The surface that this binder covered on toxin RelE, from Erysipelotrichales, was rich in positive charge. Lysines and arginines projected from its strands, flanked by helices and by a long loop that offered hydrophobic side chains and exposed backbone.

The target sequence was: MNWDYVLTEEAKKDFKKMDGTQKQIVLAMLEKLRINPLPKFKGGYGIPLGNDTTTGNLSTYLKLKARGFGIRIVYELIEEDGISKVIVIGMREDKKVYKQAVKRIRQQKAD

The starting design, a minibinder of 93 residues, was: DPDREFELTNEAIDELGDLAAELGLSDEAADDFESEVSMVASGKAPGLDPNVSVSAEDILRVYKEMKELLKEGMSAEDLIEYLFDELKRLAAQ

Every structure here, like every shift in binding, was computed rather than measured.

Two binder helices formed the interface. On the first, Asp14 and Asp18 faced the target's basic cluster of Lys63, Lys65, Arg67, Arg72 and Arg92, while Asn10 lay against its Leu49, Gly50 and Tyr98. On the second, Asp31, Asp32 and Glu34 supplied more salt bridges, and Ser35, Ser38 and Met39 followed the target's loop. Each variant was built from the current lead, initially this starting design, and compared with it.

We begin in the first helix with Asp14Glu and Asp18Trp, after which modelled binding moved sharply downward. Both aspartates had formed salt bridges with the target's Lys65 and Arg72, among other partners. The variant could not be placed reliably, so its contacts were unknown. Lengthening one acid and replacing the other with a bulky ring plausibly spoiled the fit to the basic cluster.

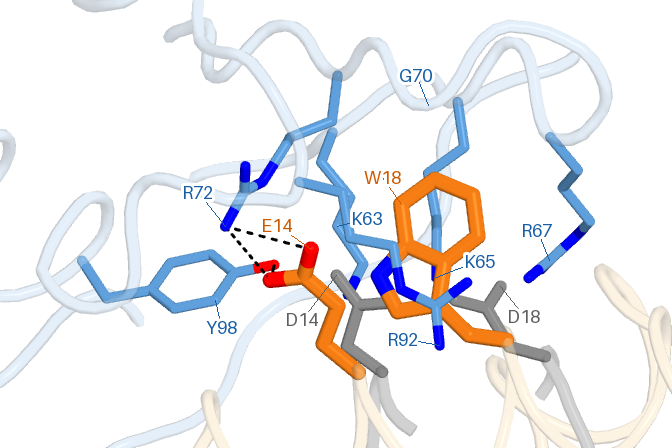
Asp14Glu and Asp18Trp are shown near target Lys65, Arg67 and Arg72, with old side chains gray, new ones orange and target residues blue. Only one of the repeated predictions is pictured each time, with dashes for its possible hydrogen bonds; only those that persist from model to model count as bonds in the text.

For Asn10Tyr, Glu11Asp, Gly17Ala and Asp18Ser, all in the first helix, the predicted outcome was a large loss of affinity. Tyr10 still lay against target Leu49 and Tyr98 but lacked asparagine's hydrogen bonds to Gly50 and Asp52. Ser18 offered a hydrogen bond to target Arg92 in place of a network of salt bridges, and the binder shifted. Either loss of polar contacts could have mattered.

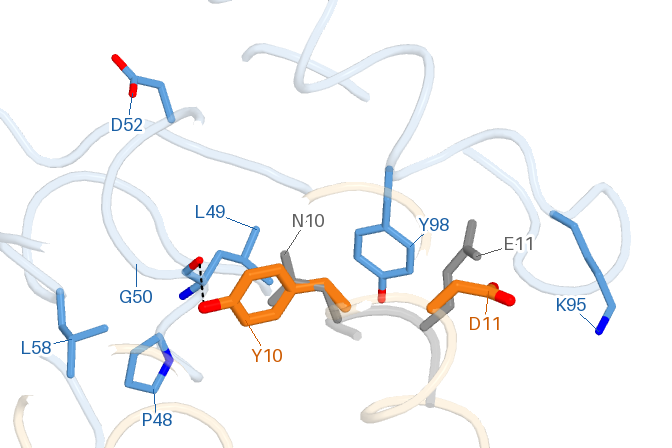
Asn10Tyr and Glu11Asp appear beside target Leu49, Gly50, Lys95 and Tyr98.

The predicted affinity conferred by Thr9Val and Ser38Thr exceeded that of the current lead. In the first helix, position 9 moved from target Asp52 to Asn51. In the second, Thr38 rested against target Pro48, whose backbone serine had hydrogen bonded. The binder shifted, Glu7 leaving target Thr53 and Asp3 reaching target Val102 and Arg106. Neither change could be credited alone, and both were carried forward.

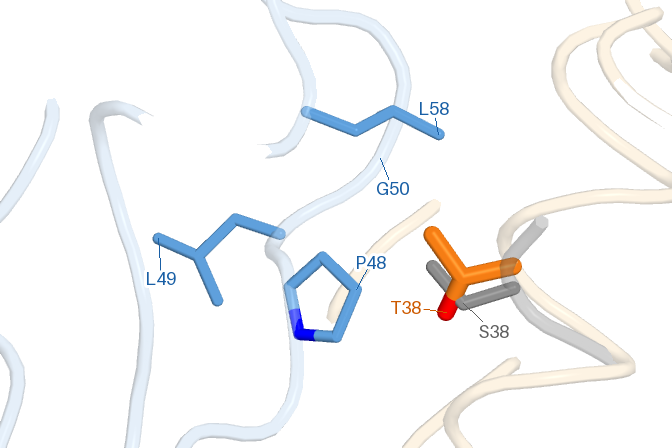
Ser38Thr is shown with target Pro48, Leu49, Gly50 and Leu58.

According to the model, binding after Ala30Glu, in the second helix, moved neither up nor down appreciably. Alanine had only grazed target Arg67, whereas glutamate formed a salt bridge with it. However, the binder's Asp18 lost its bridges to that arginine and to target Lys65, suggesting that contacts had merely been traded. The lead kept Ala30.

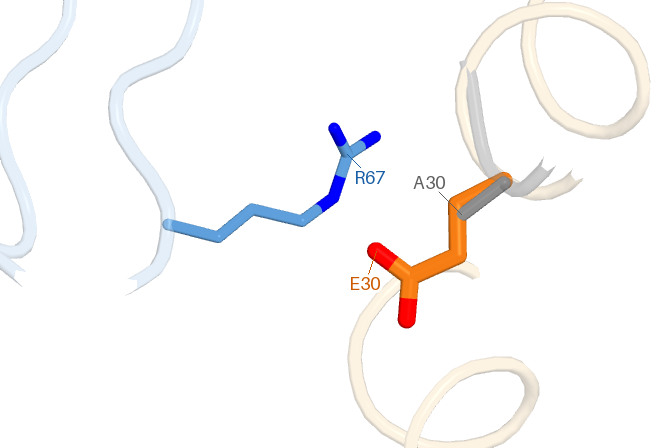
Ala30Glu is shown beside target Arg67.

For Val9Asp with Glu11Ile, the prediction was a loss of affinity. Valine had touched target Asn51, but aspartate found no lasting partner. Further along the first helix, Ile11 leaned on target Lys95, where glutamate had leaned on Tyr98. Either lost contact might have been responsible, and the pair was dropped.

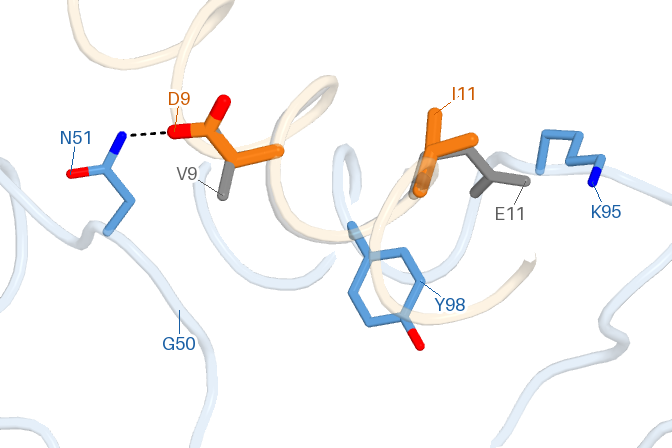
Glu11Ile and Val9Asp appear with target Gly50, Asn51, Lys95 and Tyr98.

With Asp3Glu and Asp14Phe, computed affinity trailed far behind that of the current lead. Glu3 preserved the salt bridge to target Arg106. Phe14 lay against target Lys65 and Arg72, but could neither pair with their charges nor keep the hydrogen bond to Tyr98. Putting a nonpolar ring among those charges seemed the likelier problem.

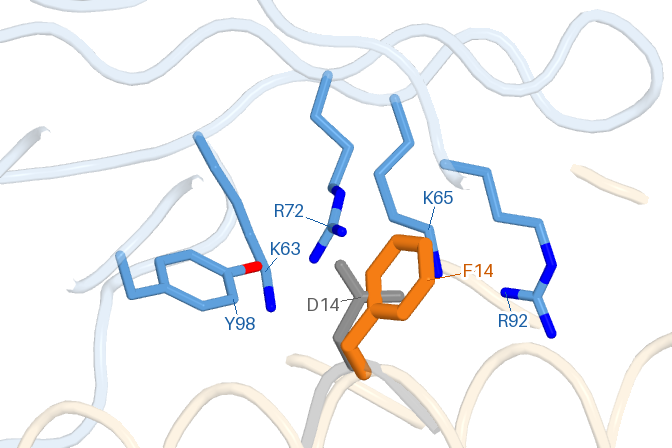
Asp14Phe is shown among target Lys63, Lys65, Arg72, Arg92 and Tyr98.

After Phe6Tyr, Glu7Ser, Asn10Arg and Asp31Glu, modelled binding fell steeply. In the lead, Phe6 and Asn10 both touched target Leu49, Glu7 touched target Tyr98 and Lys99, and Asp31 paired with target Arg67. No dependable arrangement emerged for the variant, so contacts could not explain the fall, although arginine would seem awkward against so basic a surface.

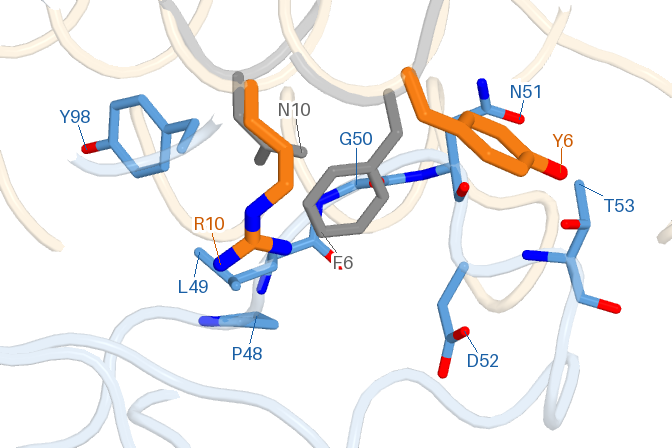
Asn10Arg and Phe6Tyr are laid onto the earlier design's pose, near target Leu49, Gly50, Asn51 and Tyr98.

The next variant combined Asp3Trp, Phe6Arg, Asn10Tyr and Glu28Tyr, and its predicted outcome was a large loss of affinity. Trp3 spread along a target helix but gave up the salt bridge to Arg106. Arg6 kept none of phenylalanine's packing, Tyr10 lacked the hydrogen bond to target Gly50, and position 28 still only brushed target Lys40. The added aromatic contact apparently could not repay those losses.

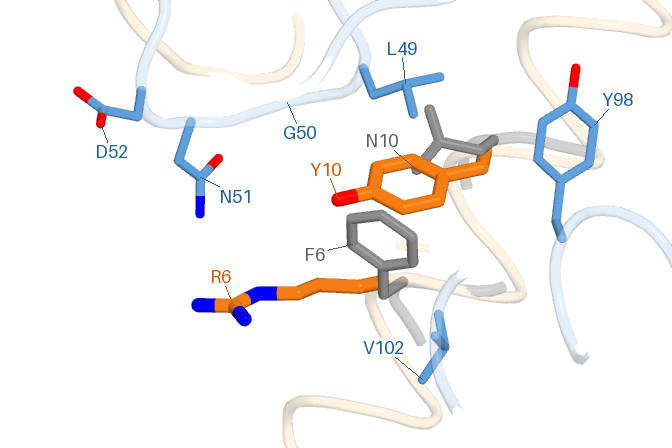
Asn10Tyr and Phe6Arg appear with target Leu49, Gly50, Tyr98 and Val102.

The affinity expected from Phe6Tyr, Ala21Ser, Asp27Tyr and Glu34Pro fell far short of the current lead's. Asp27 and Glu34, in the second helix, had both paired with target Arg67, and Glu34 also with Lys63 and Lys65. The variant had no trustworthy placement. Lost charge, a helix disturbed by proline, or the new hydroxyl at position 6 could each have contributed.

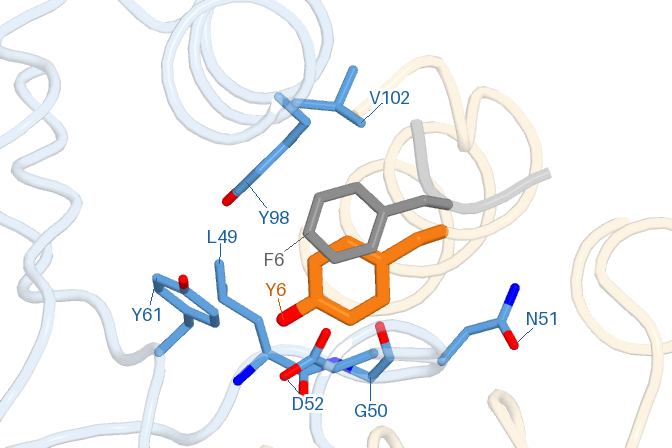
Phe6Tyr is laid onto the earlier design's pose, beside target Leu49, Asn51, Asp52 and Val102.

In the model, binding after Ser35Asp alone moved downward. This serine in the second helix had nestled against target Lys40 and Pro48, which aspartate only skimmed, and the binder's Glu34 lost contact with target Ile47. Despite the nearby lysine, a charge was probably unwelcome on this partly hydrophobic stretch of loop.

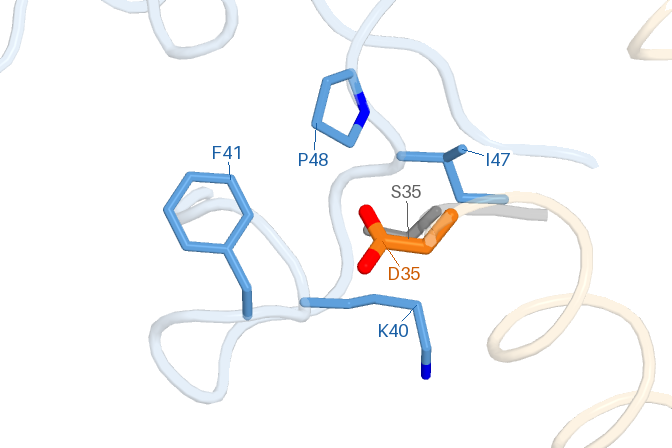
Ser35Asp is shown with target Lys40, Phe41, Ile47 and Pro48.

The computed affinity conferred by Gly17Glu trailed that of the current lead. Glycine, in the first helix, had hardly reached the target, while glutamate bridged to its Lys65, Arg67 and Arg72. Yet the binder's Asp18 and Asp27 each lost an interaction with that Arg67, and Asp14 lost its backbone hydrogen bond to target Lys65. The new acid may have competed with better placed neighbours.

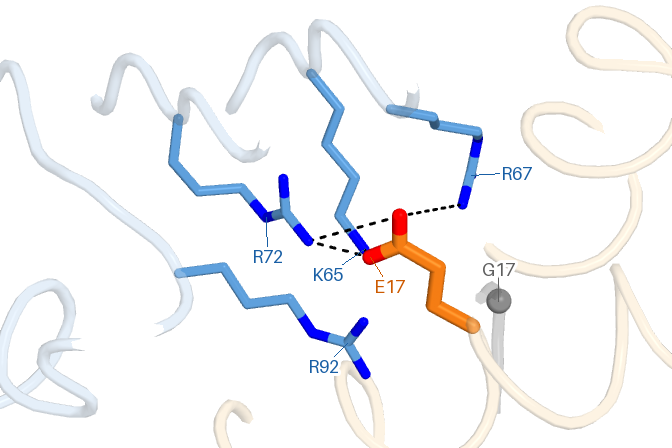
Gly17Glu appears among target Lys65, Arg67, Arg72 and Arg92.

For Glu15Asp, also in the first helix, the predicted outcome was a gain of affinity. Both acids formed a salt bridge with target Arg92, but with the shorter one, the binder's Glu11 and Asp14 engaged that arginine too. Asp18 released it, and Asp14 lost its bridge to target Lys63. The shorter side chain perhaps drew Arg92 more snugly against the helix. This variant became the current lead.

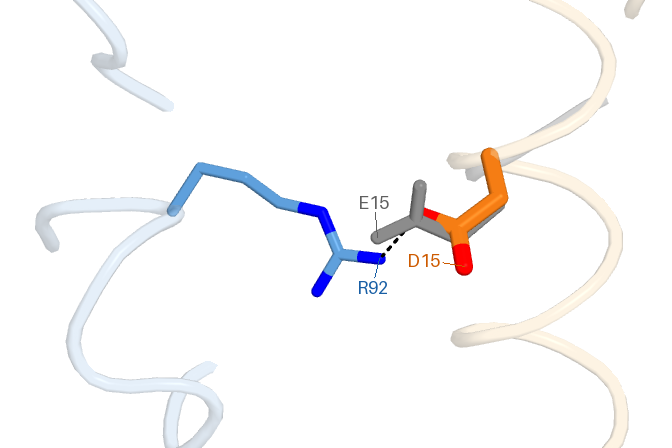
Glu15Asp is shown beside target Arg92.

With Glu28Asp, Thr38Ser, Lys44Arg and Ala56Ser, predicted affinity roughly equalled that of the current lead. Asp28 gained a salt bridge to target Lys40, while Ser38 and Ser56 hydrogen bonded to the target's Pro48 backbone and Asp52, respectively. Arg44, in a binder loop, lost lysine's packing against target Gly56 and Leu58. Gains and losses may have cancelled, and the lead stood.

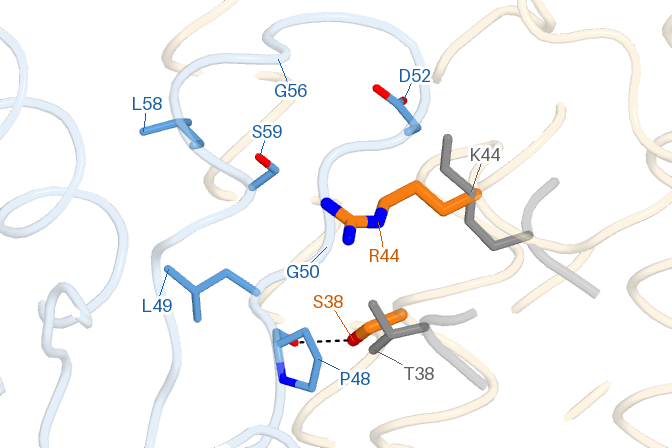
Lys44Arg and Thr38Ser appear with target Pro48, Gly56, Leu58 and Ser59.

After Ser35Val, modelled binding moved far downward. Serine had touched target Lys40 in this lead, and valine reached Ile47 and Pro48 as well, but the binder's Met39 came away from target Phe41. Together with the aspartate result, this suggested that position 35 suited a small, neutral, polar side chain that left neighbouring contacts undisturbed.

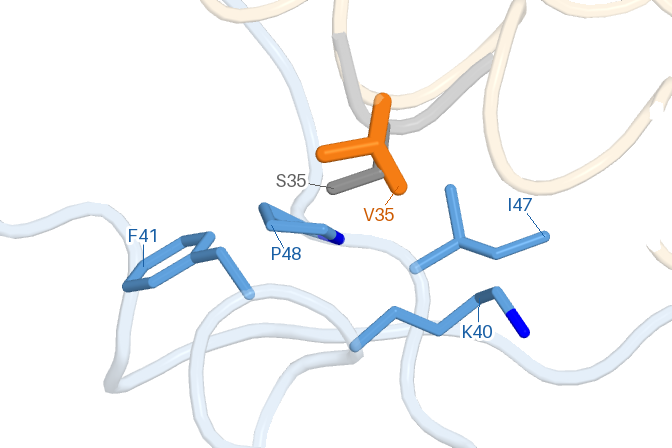
Ser35Val is shown with target Lys40, Phe41, Ile47 and Pro48.

For Asp3Glu and Glu7Tyr, the prediction was essentially no change in affinity. Glu3 kept aspartate's contacts with target Val102 and Arg106, and Tyr7 added target Tyr98 to the existing contact with Lys99. These positions early in the first helix appeared fairly tolerant, but neither change was kept.

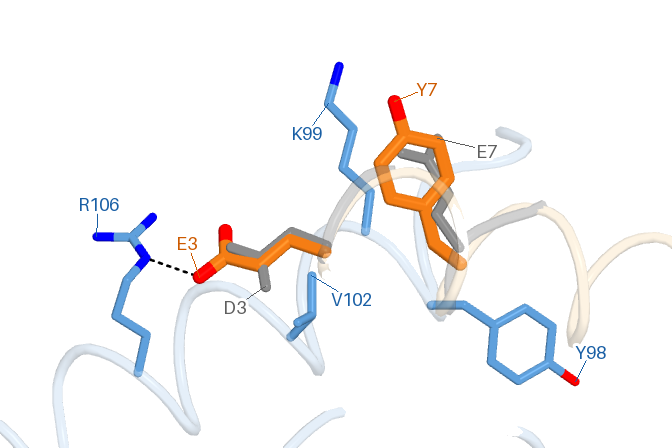
Asp3Glu and Glu7Tyr appear beside target Tyr98, Lys99, Val102 and Arg106.

The affinity computed for Asp15Glu, Asp31Phe, Ser35Gln and Thr38Met lagged far behind the current lead's. Glu15 paired with target Lys95 instead of Arg92, and Phe31 gave up the salt bridge to target Arg67. Gln35 and Met38 both touched more of the target's loop than their predecessors. Broader contact apparently did not compensate, though no single cause could be isolated.

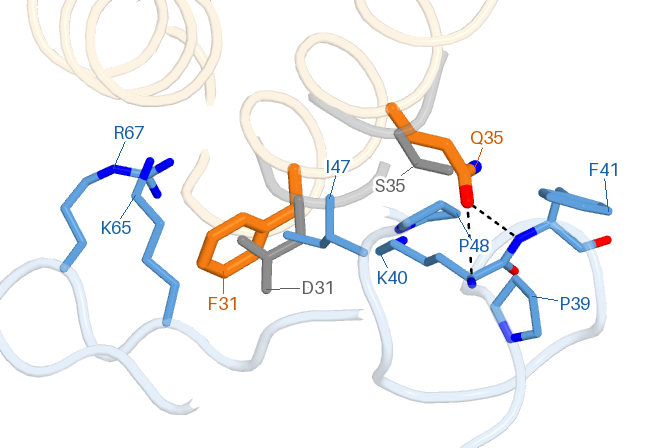
Asp31Phe and Ser35Gln are shown with target Lys40, Phe41, Ile47 and Arg67.

According to the model, binding after Val40Ile, Lys44Arg, Leu70Lys and Leu83Val moved upward. Binder positions 40, 70 and 83, in the second, third and fourth helices, had no persistent target contact before or after. Arg44 only grazed target Ser59, whereas lysine had rested on Gly56 and Leu58, and the binder's Pro2 newly met target Thr54. These contacts did not explain the gain. All four changes were kept.

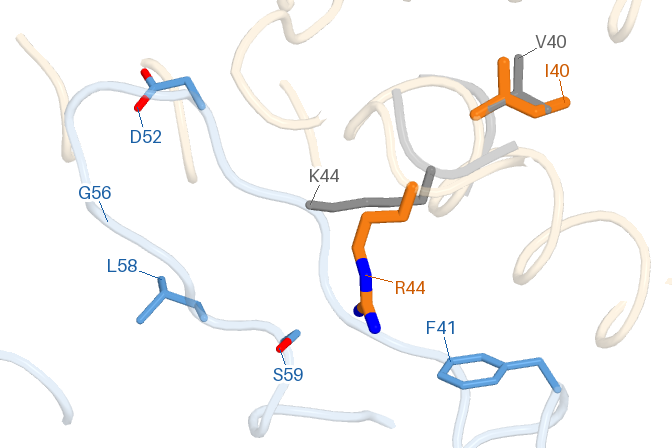
Lys44Arg and Val40Ile appear with target Phe41, Gly56, Leu58 and Ser59.

That variant was the best overall, carrying Thr9Val, Glu15Asp, Ser38Thr, Val40Ile, Lys44Arg, Leu70Lys and Leu83Val. Its interface was confidently modelled, and its predicted binding was far better than that of the starting design.

Its sequence was: DPDREFELVNEAIDDLGDLAAELGLSDEAADDFESEVTMIASGRAPGLDPNVSVSAEDILRVYKEMKELKKEGMSAEDLIEYVFDELKRLAAQ

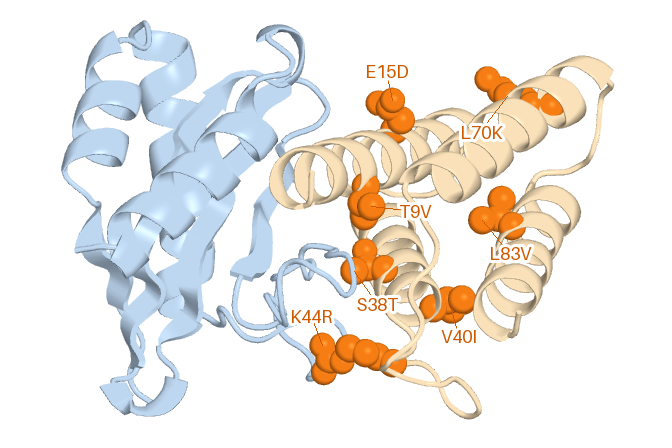
The whole final complex is shown with the target pale blue, the binder pale orange and side chains that differ from the start as orange spheres.

So what did this target want? The predictions favored an acidic face matched to its basic cluster, carried by the binder's Asp14, Asp18, Asp27, Asp31 and Glu34, with aspartate preferred over glutamate at position 15, beside target Arg92. They also favored designs that kept Phe6 against target Leu49 and Val102, Asn10 bonded to the backbone of target Gly50, and an acid at position 3 near target Arg106, although most of these positions changed only in combination. Along the target's loop, they favored a small serine at binder position 35, with Met39 resting on target Phe41.

The predictions went against variants that replaced the central acids or Asn10 with bulky residues, put aspartate or valine at position 35, or crowded another acid in at position 17. Extra contacts alone were no guide to predicted affinity, so any new one was best weighed against those it displaced.